Side-chain changes in a minibinder against a Delftia DUF4440 protein

The target is a DUF4440 domain-containing protein from Delftia.

Target sequence: MVNNMAMAQLPDLDMHGGDDHLLQHLQALEVRLHDPQVRSDAGQLQALLHEGFLEFGRSGGVHDKADTVGSLGAAVQPQPPLQLVADGFALARLGPDSALLTYRSASVAEDGTAGRHTLRSSVWLRTALGWQMRFHQGTPTAPFDLAASMP

Starting minibinder: NEILRRLLRRVRRALRRIRRYIRYYARRARRSGSRRARRKLRRFRILYLMFRQFMFILMSLLEDGNSTEAQERQLAARARRYQRMLARAEQ

The predicted pose of the binder on its target:
Amino acid sequence: MVNNMAMAQLPDLDMHGGDDHLLQHLQALEVRLHDPQVRSDAGQLQALLHEGFLEFGRSGGVHDKADTVGSLGAAVQPQPPLQLVADGFALARLGPDSALLTYRSASVAEDGTAGRHTLRSSVWLRTALGWQMRFHQGTPTAPFDLAASMP
Amino acid sequence: NEILRRLLRRVRRALRRIRRYIRYYARRARRSGSRRARRKLRRFRILYLMFRQFMFILMSLLEDGNSTEAQERQLAARARRYQRMLARAEQ
């Protein structure tokens, strides 16, 4: 990969809201919302979820922001040693303050076996409080090989 | 955010180490077709994804600057657990 290191020479390439930068930013926020240690902090959930947040979970449940924040006491219960791992993130800008993020996930045990394979989509809105998740849907899917996605 | 920066450095070091294992076992699997080499390669690729995701979380939390001491302690415990998983995979 040849990188143009003349950053001062090309300052207009450092545009805020560029698709690569926004993708990285929203990907990080998305994986934070899945993380048990982050989800144990109700303040972070309230900051990252839009007031109108709605979710269609992979089990077929429908949850709003209040449901999600209120259920995190149960969600922070020790889980079996399964870790949600996500990859395949793609971004589509829907407007200047809205983006669709799509990806896939699986839950990985300590021995590396994976289950709960899920296709996921989220709509993110930029508000005065930053980017907040407005909508999430998880759809169960056939097993796929996370290891095959490695470069 | 001193704790998070330290954790991030440790996670980045672990990622470089895991990448070396991936390269090593990828070569062995190609050359020998060994089932053990293929299992090791798969194990280290999964670990790489887990550590990389953890890196993204740490970087995002550092950007916000709003982590609590309790959250930082839990993240440190997570880092120790992941290091133990890596050590087991190295055997």

All structures and binding outcomes described here are computational predictions, and none has been measured.

The first mutant, R78K, is predicted to bind more tightly than the starting design. In the binder's third helix, R78 forms a salt bridge with target D35 and a hydrogen bond with target Q37. Lysine preserves both and adds a hydrogen bond to target Q83, while binder Q71 and L75 gain contacts with Q37. The compact amino group may fit among these polar partners better than the broad guanidinium of arginine. This mutant becomes the template, the best design so far, on which further changes are made and judged.

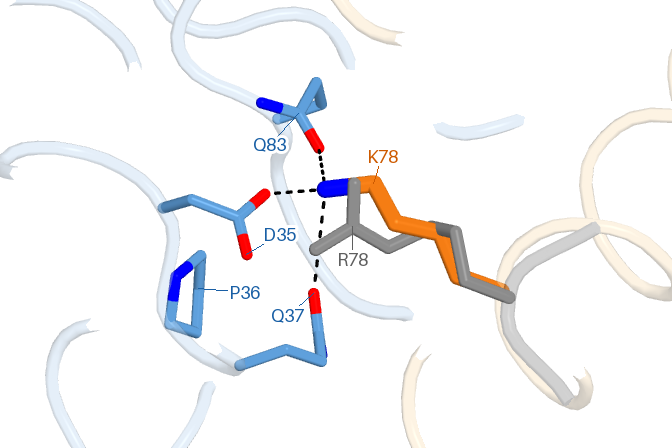
R78K beside target D35, P36, Q37 and Q83, with the old side chain in gray, the new one in orange and target residues in blue. The close-ups each come from a single predicted structure, whose polar contacts are dashed; the text follows the consensus of the predictions, so the two can differ.

M85Q, farther along the third helix, is predicted to be neutral. Methionine and glutamine both rest against target E110, suggesting that a side chain of about this length serves whether its tip is polar or not. The template keeps M85.

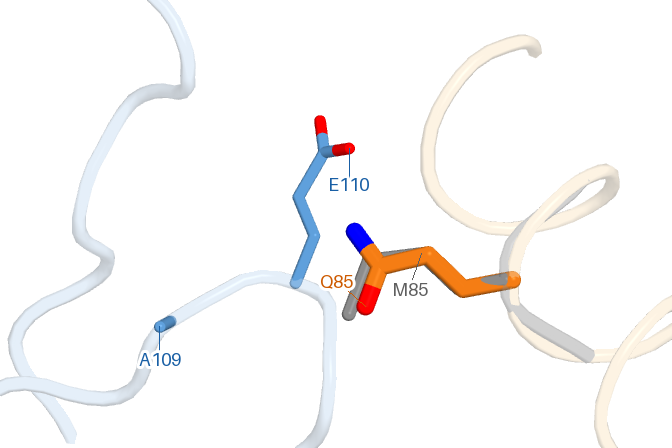
M85Q with target A109 and E110.

With F56L, in the second helix, predicted affinity is essentially unchanged. The template's phenylalanine only grazes target Q27 and A28. Leucine settles against Q27 without evident benefit, so the ring seems dispensable, but the change is not adopted.

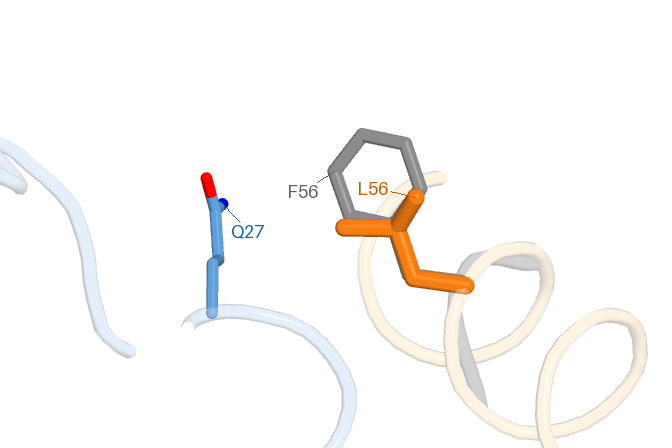
F56L with target Q27.

Y48F is also expected to leave affinity about where it was. Either ring lies against target M150 from the second helix. Aromatic rings pair well with methionine, and the tyrosine hydroxyl appears to add little. Y48 stays.

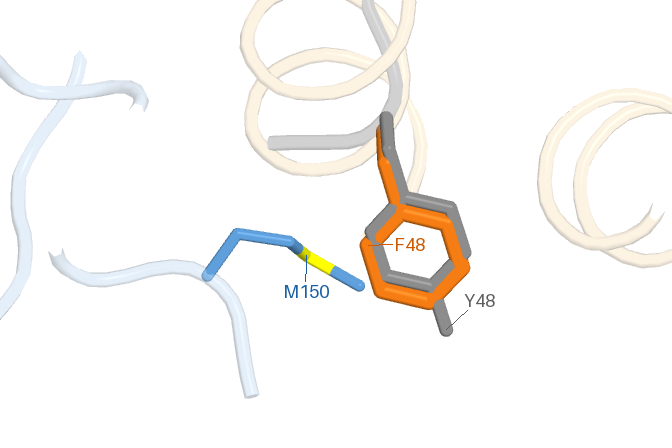
Y48F with target M150.

The mutant D64A is predicted to bind about as tightly as the template. Alanine gives up the salt bridge from the end of the second helix to target R32, which it scarcely reaches. Elsewhere, binder N66 gains a hydrogen bond to target Q44, and binder Q71 gains one to the backbone of target V38. These may compensate, or the salt bridge may be worth little. D64 is retained.

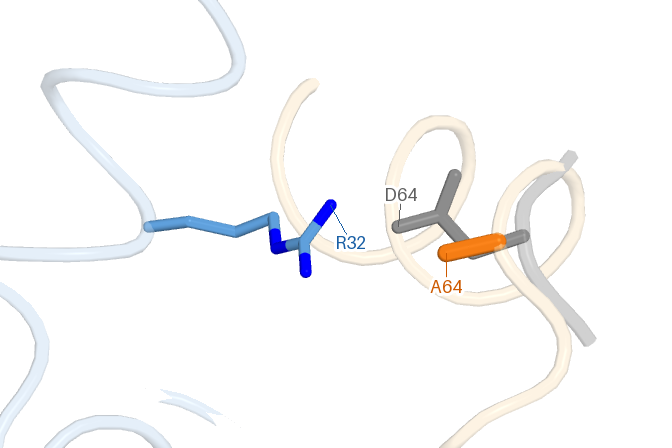
D64A with target R32.

For E63R, the predicted effect is neutral. Glutamate at this second-helix position hardly meets target H25, whereas the longer arginine forms a hydrogen bond with it. Such a bond may do little more than replace bonds to water, and the template is left as it is.

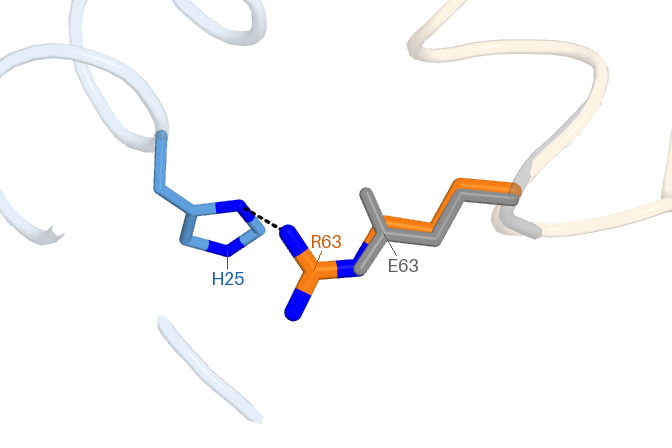
E63R with target H25.

M50Y is expected to reduce affinity. From the second helix, methionine lies against target Q83. Tyrosine keeps that contact, reaches target V85 and hydrogen-bonds to the backbone of target V108, and binder L49 also gains contact with V85. However, binder R42 loses target A147, and binder Q71 exchanges its hydrogen bonds to target Q37 and Q44 for one to D41. The rigid ring may shift the whole binder, improving the local fit at a cost to distant contacts. The template keeps methionine.

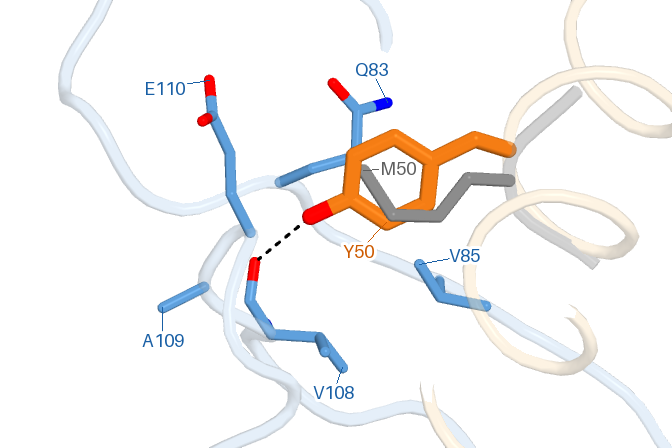
M50Y with target Q83, V85, V108, A109 and E110.

Q71L is predicted to enhance affinity. Early in the third helix, glutamine hydrogen-bonds to target Q44 and the backbone of Q37. Leucine instead nestles against target Q37, V38 and Q44, and binder N66, in the adjoining loop, takes up hydrogen bonding to Q44. Binder S60 also trades close packing against target R32 for a backbone hydrogen bond. Valine and the methylene groups of glutamine offer a nonpolar surface, and covering it probably repays the lost bonds. The template now carries R78K+Q71L.

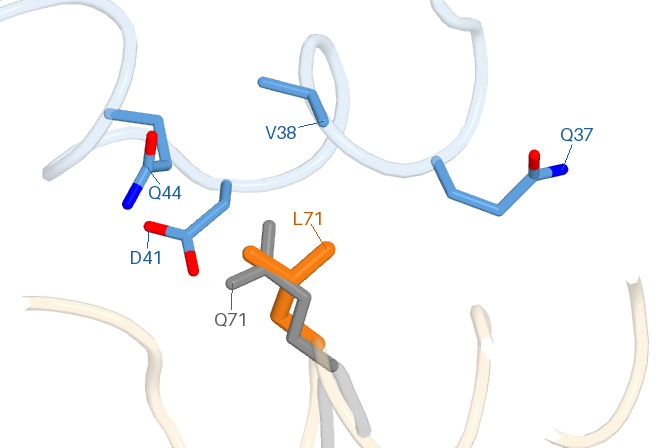
Q71L with target Q37, V38, D41 and Q44.

Predicted affinity is lower for Q53R. In the middle of the second helix, glutamine touches target V31 and hydrogen-bonds to the backbone of target L84 and A86. Arginine retains the V31 contact and the bond to L84, and even packs against L84, but loses the bond to A86. An amide can both donate and accept hydrogen bonds, whereas guanidinium only donates, which may explain why glutamine better suits this target strand. Q53 remains.

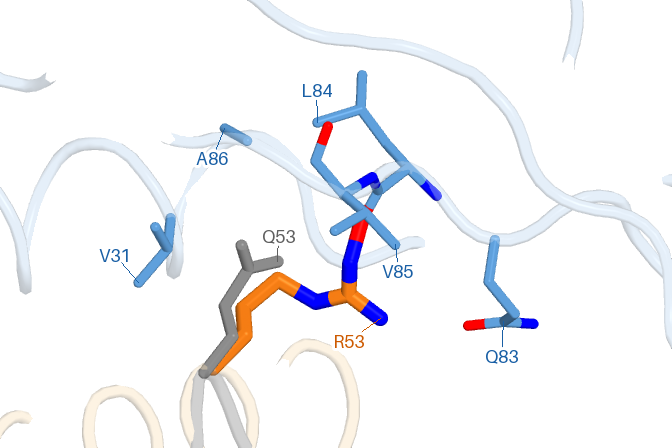
Q53R with target V31, Q83, L84, V85 and A86.

L75Q is predicted to be strongly deleterious. In the template, this third-helix leucine presses against target Q37, a helical turn from binder L71. The mutant cannot be placed on the target with confidence, so its contacts are unknown. A polar amide might disrupt the nonpolar cover over Q37 or the packing of the binder's own helices. The change is discarded.

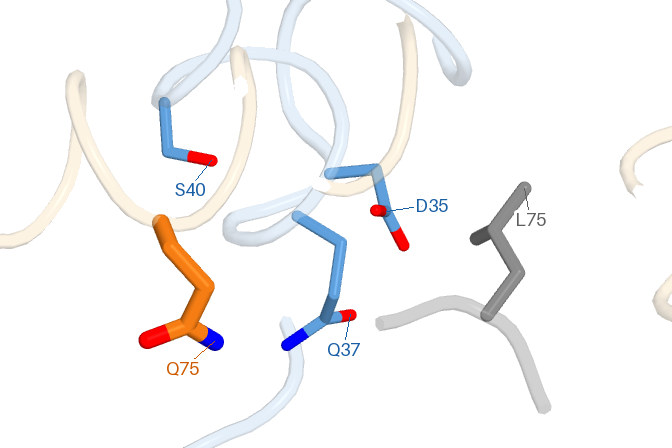
L75Q, laid onto the template's pose, with target D35, Q37 and S40.

R43M makes no appreciable difference to predicted affinity. In the second helix, arginine hydrogen-bonds to the backbone of target E110 and leans on D111. Methionine loses these interactions and touches target G112 instead, while binder Y82 gains packing against target Q83. This acidic target loop apparently does not require a positive charge at position 43, though the template keeps it.

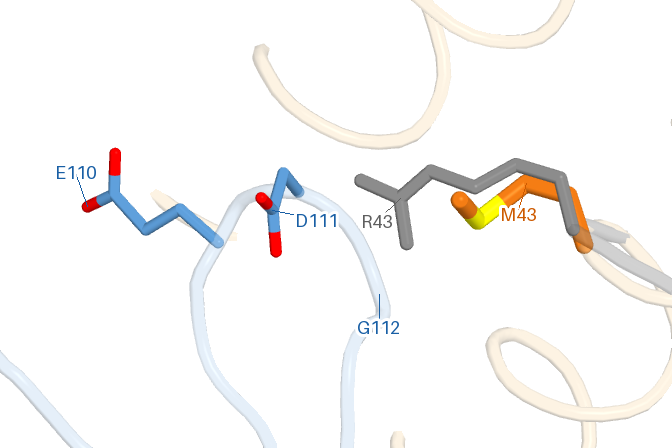
R43M with target E110, D111 and G112.

E63M is predicted to be neutral. Glutamate only brushes target H25, and methionine finds no lasting partner. With acidic, basic and nonpolar side chains faring alike, position 63 seems peripheral to recognition. E63 is kept.

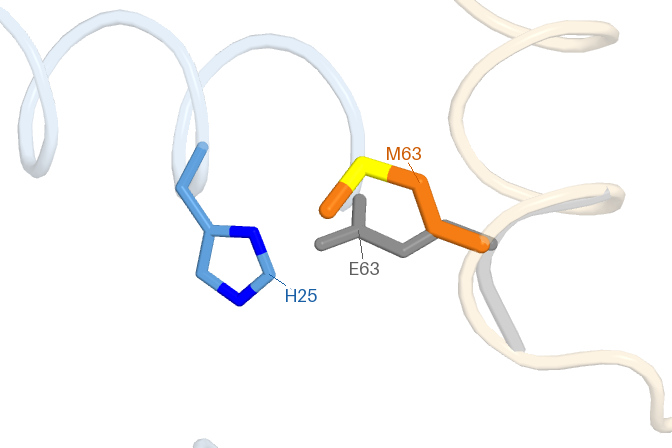
E63M with target H25.

The mutant R38A is expected to bind much as the template does. Neither side chain at this second-helix position makes persistent contact with the target, which plausibly explains the indifference. The change is not carried forward.

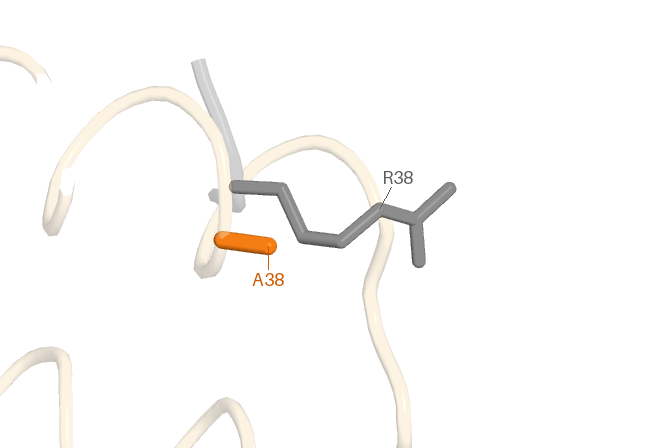
R38A, with no target residue close enough to be drawn.

With D64E, predicted affinity again holds level. The longer acid preserves the salt bridge to target R32, while binder S60 swaps its backbone hydrogen bond to R32 for packing. Since alanine was tolerated in the earlier template, neither length nor charge appears critical here. D64 stays.

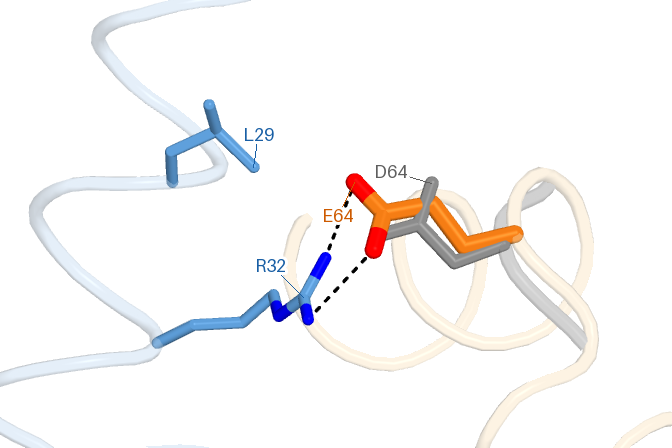
D64E with target L29 and R32.

L61I is predicted to have little net effect. Both isomers lie against target R32 from the second helix. Binder N66 loses a hydrogen bond to target Q44 and binder L71 loses contact with target V38, but these small rearrangements seem to be tolerated. The template retains leucine.

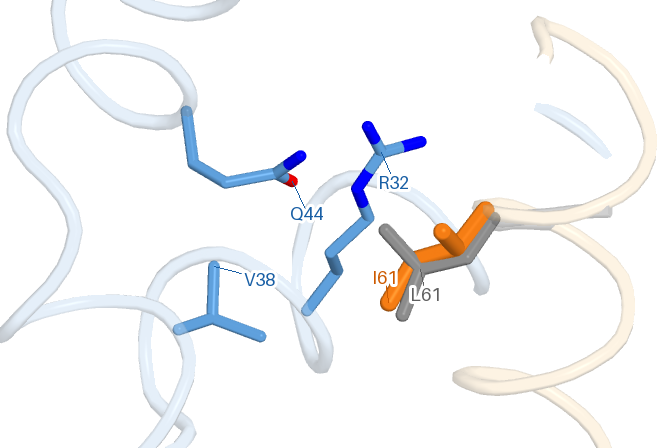
L61I with target R32, V38 and Q44.

The best design overall is R78K+Q71L, which is predicted to bind much more tightly than the starting minibinder and has a confidently modelled interface.

Final sequence: NEILRRLLRRVRRALRRIRRYIRYYARRARRSGSRRARRKLRRFRILYLMFRQFMFILMSLLEDGNSTEALERQLAAKARRYQRMLARAEQ

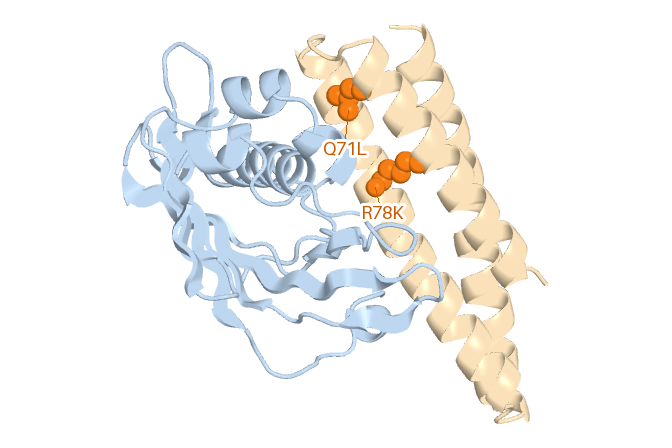
The final complex, with the target in pale blue, the binder in pale orange and the side chains changed from the start as orange spheres.

Against this target, the predictions favor a third helix that fits closely around target Q37, with leucines at binder positions 71 and 75 and a lysine at 78 that reaches target D35, Q37 and Q83. In the second helix they favor glutamine at 53, bonded to the backbone of target L84 and A86, and a flexible methionine at 50 beside target Q83.

The modelled interface also includes nonpolar contacts from binder Y48 and L49 to target M150 and from binder I57 and L61 to target R32, along with salt bridges from binder R42 to target D145 and binder R88 to target E110. Of these positions, only 48 and 61 were varied, and both accept a similar side chain. Binder positions 38, 43, 56, 63, 64 and 85 tolerate the changes tried without a predicted gain.

The predictions argue against tyrosine at 50, arginine at 53 and, above all, glutamine at 75. An added hydrogen bond is not enough to raise predicted affinity, and each new contact is best weighed against those it displaces elsewhere.